# Nanobody variants against a DksA/TraR zinc finger protein

The target is a zinc finger DksA/TraR C4-type domain-containing protein.

Target sequence: MLDEATLSRLRSALEEQRENLRKEISEHGADPDSDEVQLDIERGFSDSAHSTAERSRLLSVVRALRSNLRDVERALAKIQLGTYGTCESCGRPISVERLEAIPWALLCIDCKRKGMAR

Starting nanobody, numbered sequentially along the chain: QVQLVESGGGLVQAGGSLRLSCAASGFTTSNDAYAWFRRAPGKEREFVAYISYSGSLTEYTDSVKGRFTISRDHAKNTVSLQMNSLRPEDTAVYYCAKDVYPSDYNYDYWGQGTRVTVSA

Predicted structure:
Amino acid sequence: MLDEATLSRLRSALEEQRENLRKEISEHGADPDSDEVQLDIERGFSDSAHSTAERSRLLSVVRALRSNLRDVERALAKIQLGTYGTCESCGRPISVERLEAIPWALLCIDCKRKGMAR
Amino acid sequence: QVQLVESGGGLVQAGGSLRLSCAASGFTTSNDAYAWFRRAPGKEREFVAYISYSGSLTEYTDSVKGRFTISRDHAKNTVSLQMNSLRPEDTAVYYCAKDVYPSDYNYDYWGQGTRVTVSA
Repeated sequence: MLDEATLSRLRSALEEQRENLRKEISEHGADPDSDEVQLDIERGFSDSAHSTAERSRLLSVVRALRSNLRDVERALAKIQLGTYGTCESCGRPISVERLEAIPWALLCIDCKRKGMAR
Repeated sequence: QVQLVESGGGLVQAGGSLRLSCAASGFTTSNDAYAWFRRAPGKEREFVAYISYSGSLTEYTDSVKGRFTISRDHAKNTVSLQMNSLRPEDTAVYYCAKDVYPSDYNYDYWGQGTRVTVSA
């Protein structure tokens, strides 16, 4: 169970991360409000001087940033719902230490230990 | 794009030490985390250690706690695993893995591995 002071710090960290991610997405030429990251990047760079390798790199970075942003927004919603700090895969508590290091964590370390390769 | 290259493996006697290194290149984000996994002959890959982006969270499987230390160097873009008091059961190929999506229990990038052999 998170005490009030810890929850307040984590909420602030999440809000700061949200702003940072939105800024980073915009700096890469993508729309932070769009869910269609790949299409925006392909359309924005399809006629540009960017090489195929550069475009692929930018798409990878933007996808990672948007995924992180989605997790941050989900975590903030869970604070409002009163479910923040529960693992979405197994339902057990996410440790305070993990949440302090990764405020947007949605999985406990036991679920991350599975180490599934993609 | 992202490449992970492990080094530092070798043959060592029980009780000895080795330091593994993982050199990362390619895309980075401010949230990248890393883990070490190992695969012993004939066995499934198992988790060894995890380190968060900031280094403030480290986690170890029980059998290596107190003997292994994971660390990272942002300037060199490397992750290290200091392995002390090695035992024959630590013999395995050790893999570095990068975790770009912390809410996904998959690890997105893996190295080719470095072999550690601990003789009795």

All structures and binding effects here, however plausible, are computed rather than measured.

## S52I and Y53N

Problem: Does the S52I, Y53N variant enhance the nanobody's predicted binding to the target?

Solution: Yes, it is predicted to enhance binding, and it replaces the start as the incumbent. In CDR2, S52 only grazes target A101 and I102, whereas I52 packs against I102, a natural partner for a nonpolar side chain. Position 53 has no lasting contact before or after, and binder N31 gains packing with target N68. The isoleucine plausibly helps, but neither change is tested alone.

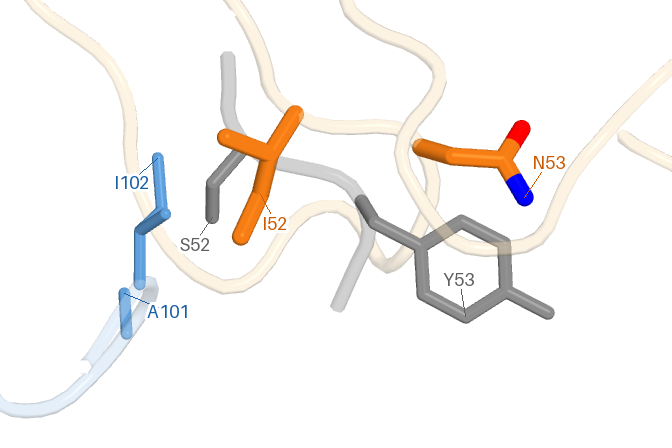
S52I and Y53N are shown with old side chains in gray, new ones in orange, and target A101 and I102 in blue. In every panel, a dashed line is a polar contact in that particular model; a bond that most other predictions lack is treated as absent in the text.

## P102L and Y107F

Problem: Indicate whether P102L with Y107F, both in CDR3, raises, lowers, or preserves predicted binding.

Solution: The pair lowers predicted binding sharply, so the incumbent stays. Binder Y107 rests against target K112 and G115 and hydrogen-bonds to the K112 backbone, while binder P102 only brushes the target. Phenylalanine lacks the hydroxyl, and replacing proline may loosen the loop. The variant has no reliable modelled placement, so both explanations are tentative.

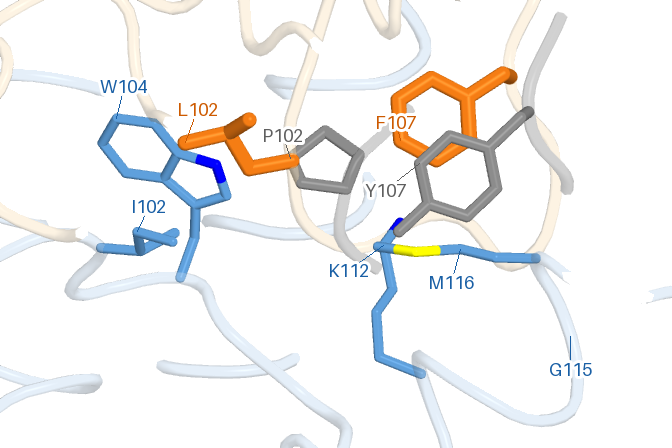
Y107F and P102L are shown with target I102, W104, K112, G115 and M116.

## T29F, S54F and Y107F

Problem: Is the combination of T29F, S54F and Y107F an upgrade?

Solution: No, it is a large predicted downgrade and is dropped. T29 in CDR1 grazes target A64, and S54 in CDR2 has no stable partner. Both become bulky rings while binder position 107 again loses its hydroxyl. No dependable complex emerges. Y107F is a suspect because the previous variant shares it, but it is never isolated.

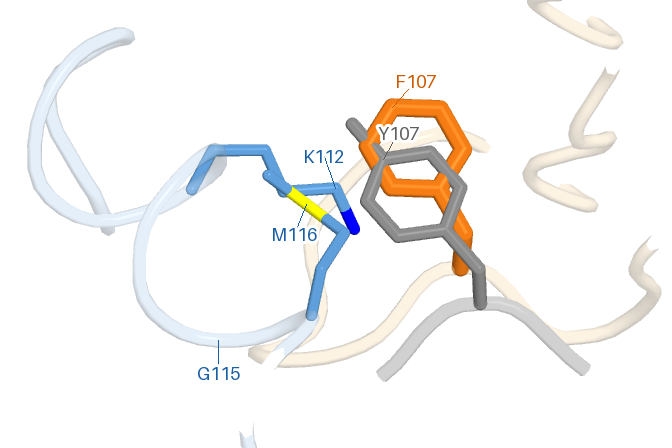
Y107F is shown with target K112, G115 and M116.

## D104N and Y107D

Problem: Does the D104N, Y107D variant, altered in CDR3, enhance predicted binding?

Solution: Yes, modelled binding improves, and both changes carry forward. Binder D104 forms a salt bridge with target R118 and a backbone hydrogen bond to K112. In a shifted pose, the neutral N104 hydrogen-bonds to target D71 and the backbone of target W104 and L106, and packs along target A105 to L107. An amide can donate hydrogen bonds that a carboxylate cannot, which may explain the fit. Binder D107 keeps none of the tyrosine's contacts, so those are dispensable in this pose.

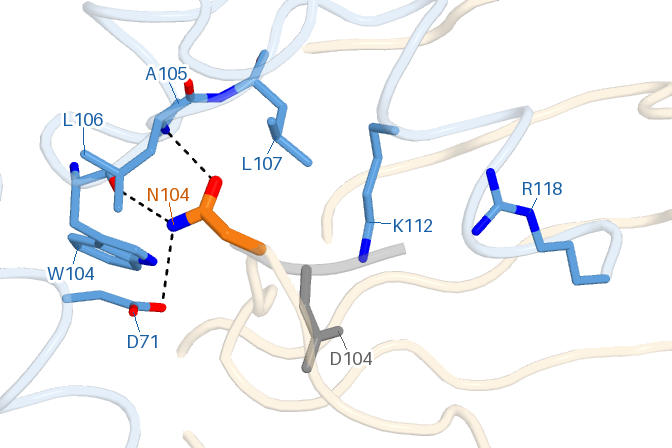
D104N is shown with target D71, W104, A105, L106, L107, K112 and R118.

## V100L

Problem: Indicate whether V100L in CDR3 raises, lowers, or preserves predicted binding.

Solution: It roughly preserves predicted binding, and the incumbent keeps V100. Valine and leucine both just reach target A64, so the extra carbon seems to add little. Elsewhere, binder N31 trades packing with target W104 for a hydrogen bond to the target A101 backbone, and binder E59 loses its salt bridge to target R98.

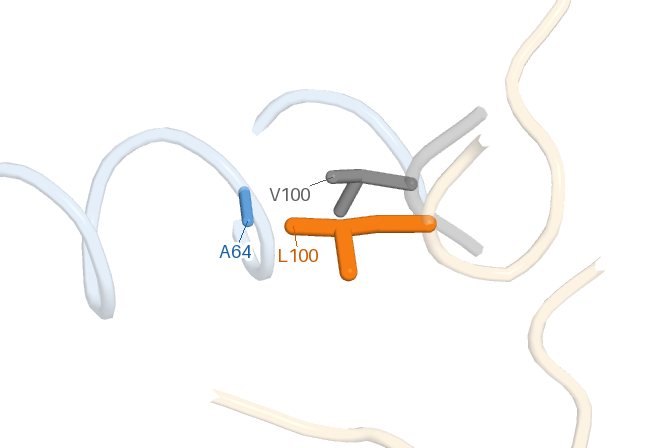
V100L is shown with target A64.

## D99Q, V100L and N104D

Problem: Is the CDR3 combination of D99Q, V100L and N104D an upgrade?

Solution: No, it is a steep predicted downgrade, and the incumbent stands. Q99 reduces a salt bridge with target K112 to a hydrogen bond. Binder D104 pairs with K112 instead, giving up the amide's bonds to target D71 and the loop backbone. L100 packs against target S60 and A64. Since V100L alone is neutral, the two charge changes are the likelier causes.

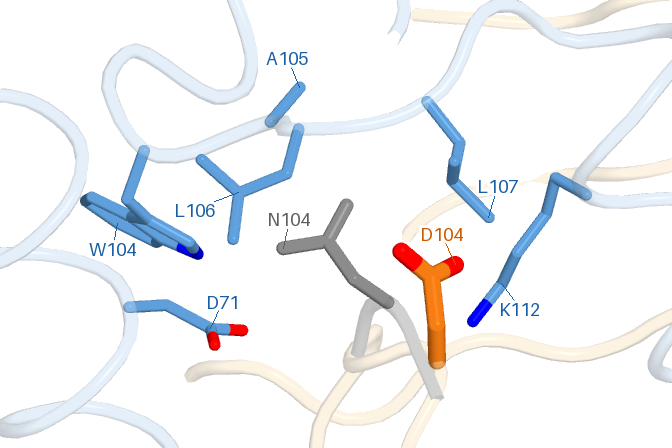
N104D is shown with target D71, W104, A105, L106, L107 and K112.

## A97G

Problem: Does the A97G variant, altered at the base of CDR3, enhance predicted binding?

Solution: No, predicted binding is essentially unaltered, and A97 stays. The alanine only skims target M116, and glycine makes no lasting contact. Binder R45 gains a hydrogen bond to the target A117 backbone. The methyl group appears to contribute little.

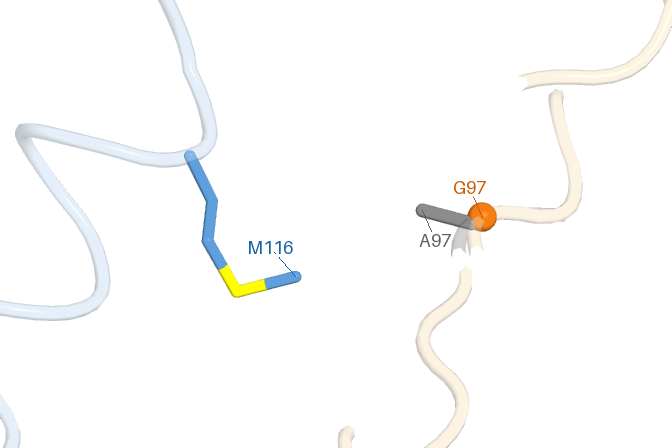
A97G is shown with target M116.

## Y101H and N104V

Problem: Indicate whether Y101H with N104V, both in CDR3, raises, lowers, or preserves predicted binding.

Solution: The pair lowers predicted binding and is not kept. Y101 lies against target A64 and N68, while H101 keeps A64 and hydrogen-bonds to target S67. V104 still packs against target L106, but its nonpolar side chain cannot bond to target D71 or the loop backbone. That loss is a plausible cause, though the histidine may share in it.

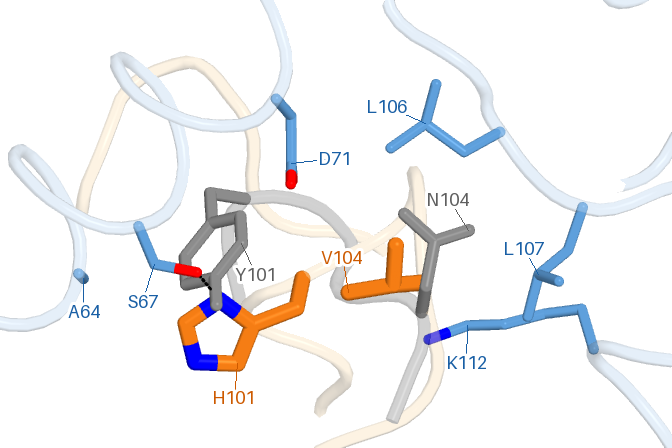
Y101H and N104V are shown with target A64, S67, D71 and L106, with the old binder laid onto the new pose.

## Y101D

Problem: Is Y101D an upgrade?

Solution: No, it is more of a predicted sidegrade, and the incumbent remains. The ring's packing with target A64 and N68 gives way to a hydrogen bond with target S67, and the new negative charge sits near the acidic target D71. Neighboring CDR3 contacts also rearrange. Gains and losses may cancel, suggesting that this position does not need an aromatic ring.

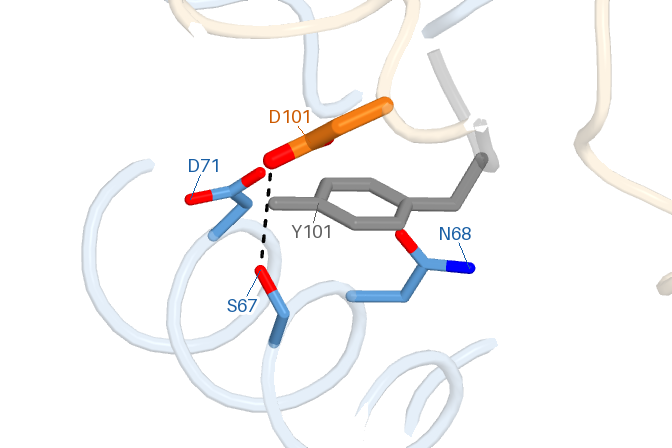
Y101D is shown with target S67, N68 and D71, with the old binder laid onto the new pose.

## A35F, D99S and Y105G

Problem: Does the A35F, D99S, Y105G variant enhance predicted binding?

Solution: No, it greatly reduces predicted binding and is discarded. A35 in CDR1 lightly touches target M116, and a ring may not fit there. In CDR3, D99S removes the charge that pairs with target K112, and Y105G removes a side chain that packs against target L107 and hydrogen-bonds to target E88. The variant cannot be placed with confidence, and the three effects cannot be separated.

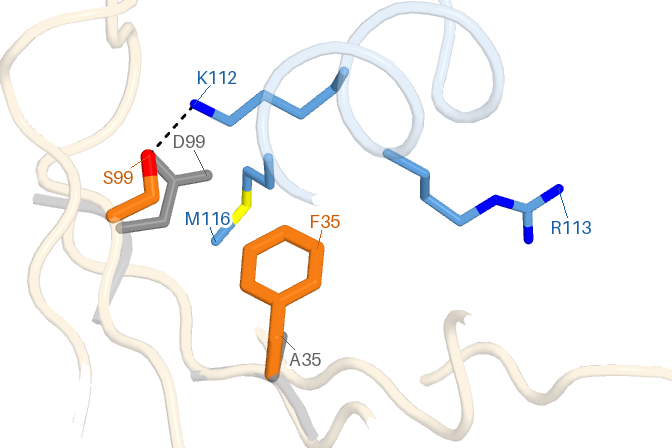
D99S and A35F are shown with target K112, R113 and M116.

## E59L and S103Y

Problem: Indicate whether E59L in CDR2 with S103Y in CDR3 raises, lowers, or preserves predicted binding.

Solution: The pair lowers predicted binding severely, leaving the incumbent in place. Binder E59 packs against target I109 and forms a salt bridge with target R98, and the S103 backbone bonds to target K112. The new complex is too uncertain to read. Other variants lose the R98 bridge harmlessly, so crowding by tyrosine is a reasonable guess.

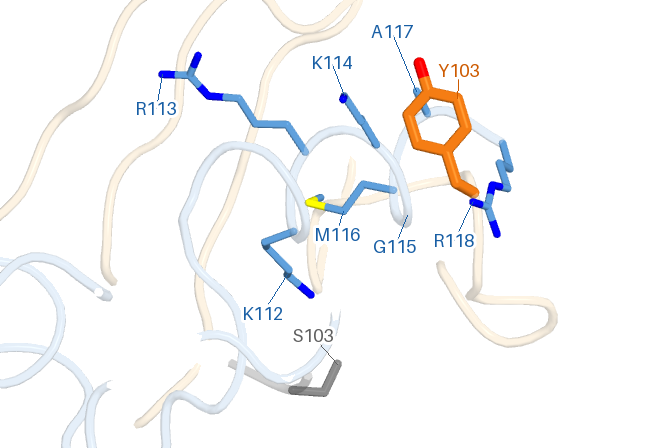
S103Y is shown with target K112 through R118, with the variant laid onto the earlier design's pose.

## Y101R, Y105A and D108N

Problem: Is the CDR3 combination of Y101R, Y105A and D108N an upgrade?

Solution: Yes, it is a predicted upgrade and becomes the incumbent. The pose shifts, and R101 leaves the tyrosine's packing partners to lie against target S67 and form a salt bridge with target D71, despite the positive target R70 nearby. Binder A105 loses the bond to target E88 and most contact with target L107, while N108 packs against target M116 as D108 does.

In this pose, binder S103 hydrogen-bonds to target D71 and W104 and pairs backbone to backbone with target L106 and L107. The polar network around D71 may drive the gain, but no single change can be credited.

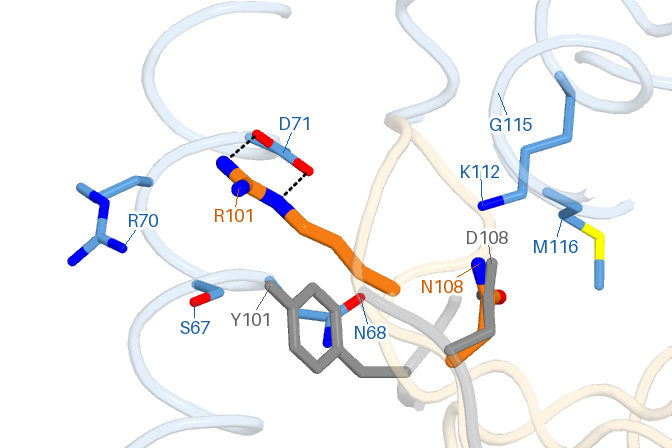
Y101R and D108N are shown with target S67, R70, D71, K112 and M116, with the old binder laid onto the new pose.

## T29A, N31R and S103Y

Problem: Does the T29A, N31R, S103Y variant enhance predicted binding?

Solution: No, expected binding falls greatly, and the incumbent holds. In CDR1, A29 loses the packing with target L65, and R31 swaps a hydrogen bond to target Q17 for a salt bridge with target E24. Y103 lies against target N68, D71, I102 and W104 but makes none of the serine's hydrogen bonds. Broader packing seems a poor substitute, although the CDR1 changes may also cost something.

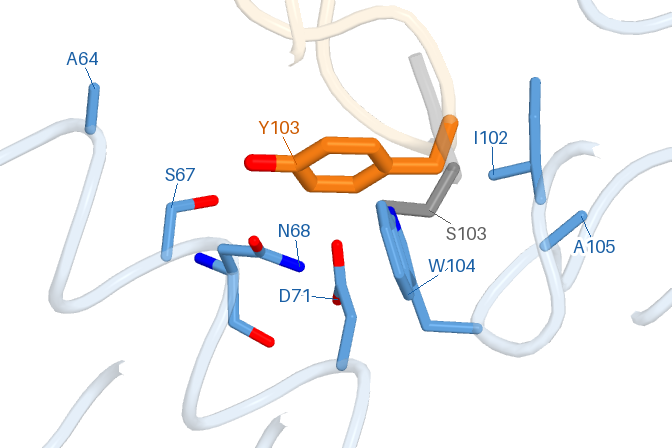
S103Y is shown with target N68, D71, I102 and W104.

## V100L, R101Y and N104D

Problem: Indicate whether combining V100L, R101Y and N104D raises, lowers, or preserves predicted binding.

Solution: It lowers predicted binding by a wide margin and is not adopted. L100 loosens the contact with target A64 and loses a backbone bond to target N68. Y101 packs along target R63, A64 and S67 but forfeits the salt bridge to target D71, and binder D104 loses its hydrogen bond to the same acid. Binder S103 also sheds some bonds. A weakened network around D71 probably contributes.

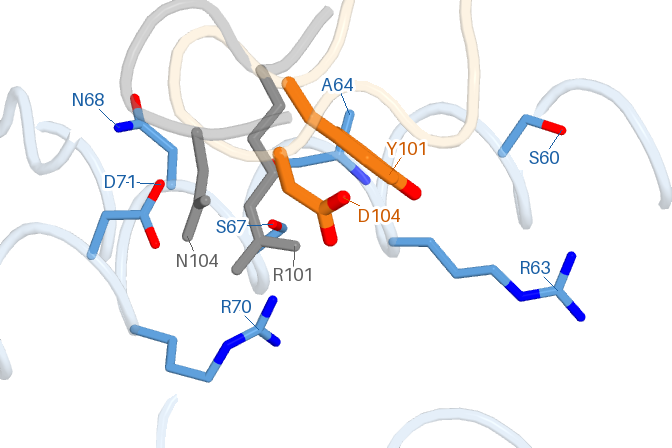
R101Y and N104D are shown with target R63, A64, S67, N68, R70 and D71.

## S56T, S103L and Y109N

Problem: Is the combination of S56T, S103L and Y109N an upgrade?

Solution: No, it is a major predicted downgrade and is set aside. Position 56 in CDR2 only grazes target A101 either way, and N109 in CDR3 loses the tyrosine's hydrogen bond to target R63. L103 gives up the serine's whole network and merely brushes target K112, which looks like the most damaging of these losses.

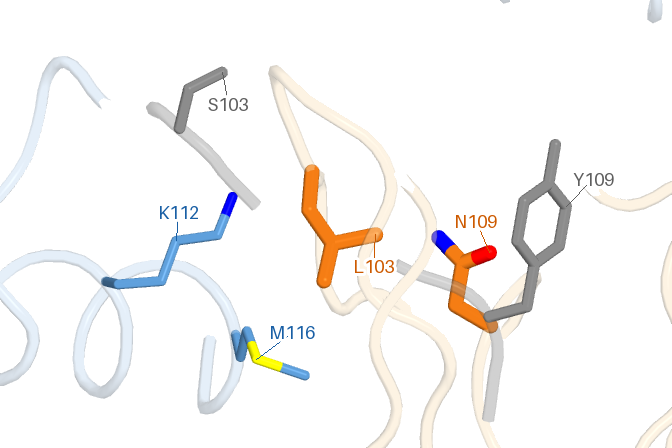
S103L and Y109N are shown with target K112 and M116, with the old binder laid onto the new pose.

## A105Y

Problem: Does the binder's A105Y variant enhance predicted binding?

Solution: Yes, it enhances predicted binding and becomes the incumbent. Alanine scarcely reaches target L107 and K112, whereas the restored tyrosine hydrogen-bonds to target S89 and packs against S89, L107, C111 and G115. The ring appears to fill space that alanine leaves empty, outweighing the contacts that binder D107 and Y109 lose with target R63. This suggests that the earlier triple change succeeds in spite of Y105A.

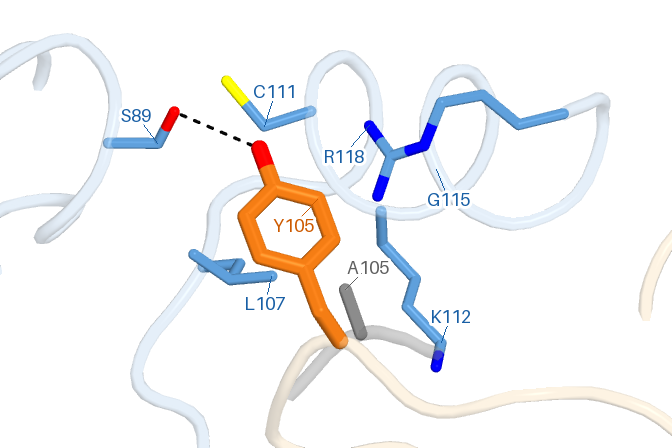
A105Y is shown with target S89, L107, C111, K112 and G115.

## S103V

Problem: Indicate whether S103V raises, lowers, or preserves predicted binding.

Solution: It lowers predicted binding drastically, so S103 stays. Valine packs against target D71, I102, W104 and A105, but loses both the hydrogen bonds to D71 and W104 and the backbone pairing with target L106 and L107. This lone change isolates position 103. Even a modest branched, nonpolar side chain seems to unseat the loop, consistent with the tyrosine and leucine variants.

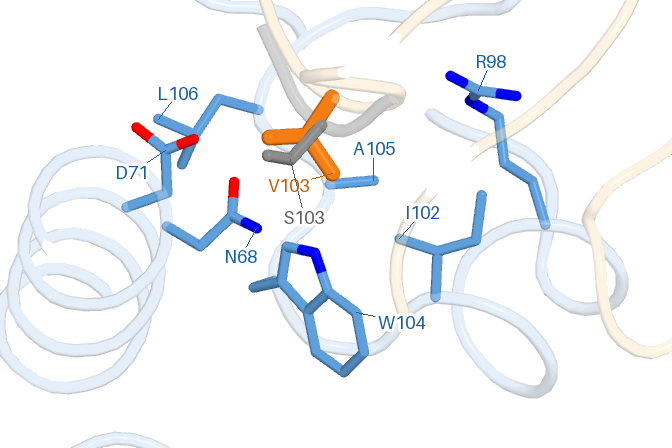
S103V is shown with target D71, I102, W104, A105 and L106.

## D99V and N104Q

Problem: Is D99V with N104Q an upgrade?

Solution: No, it is a large predicted downgrade, and the incumbent is retained. Valine cannot form the salt bridge that binder D99 makes with target K112. Glutamine keeps the amide of N104, but its extra length may spoil the bond to target D71. With no trustworthy modelled complex, either change could be responsible.

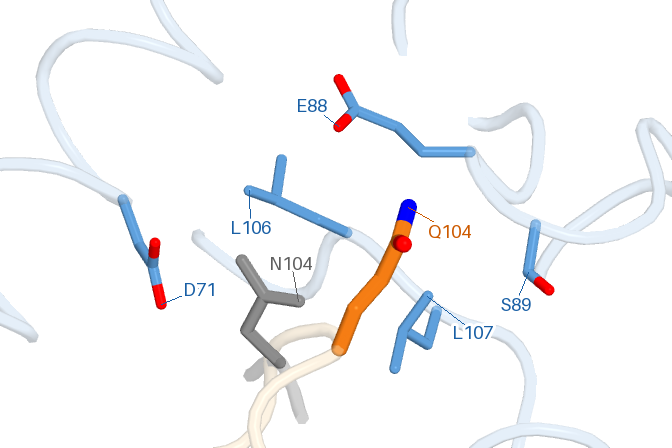
N104Q is shown with target D71, E88, S89, L106 and L107, with the variant laid onto the earlier design's pose.

## The best design and what the target favors

The best design carries S52I, Y53N, Y101R, D104N, Y107D and D108N, with position 105 back at tyrosine. Its predicted binding is far better than the start's, and its interface is modelled with confidence.

Final sequence: QVQLVESGGGLVQAGGSLRLSCAASGFTTSNDAYAWFRRAPGKEREFVAYIINSGSLTEYTDSVKGRFTISRDHAKNTVSLQMNSLRPEDTAVYYCAKDVRPSNYNDNYWGQGTRVTVSA

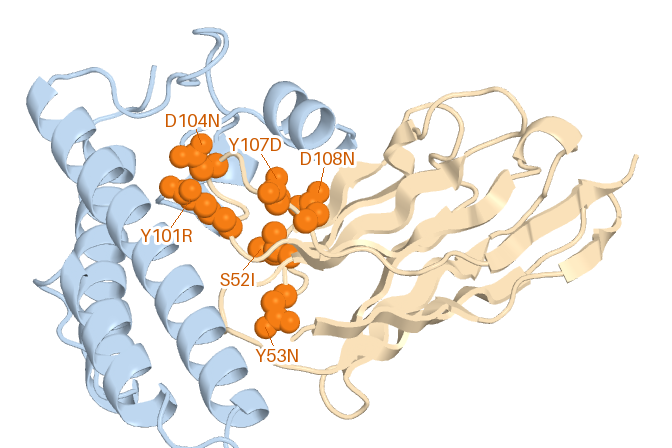
The whole final complex is shown with the target in pale blue, the binder in pale orange, and side chains that differ from the start as orange spheres.

The predictions favor a CDR3 that surrounds target D71 with hydrogen-bond donors and pairs with the target loop backbone at L106 and L107. The clearest evidence supports a small, polar serine at binder position 103 and a tyrosine at 105 reaching target S89 and L107. Combined changes also support asparagine at 104 and an aspartate at 99 facing target K112. Arginine at 101 complements D71, although that position seems more tolerant.

Around this core, the favored design packs binder F27 and T29 against the target helix at S60, V61 and L65, and binder I52 and L57 against target R98, A101 and I102. Binder F37, Y50 and N108 cover target M116. These packing contacts are not tested individually.

The predictions disfavor bulky or nonpolar side chains at binder position 103, along with combinations that remove the charge at 99 or put an acid, valine or a longer amide at 104. Small size changes at positions 97 and 100 bring no predicted gain.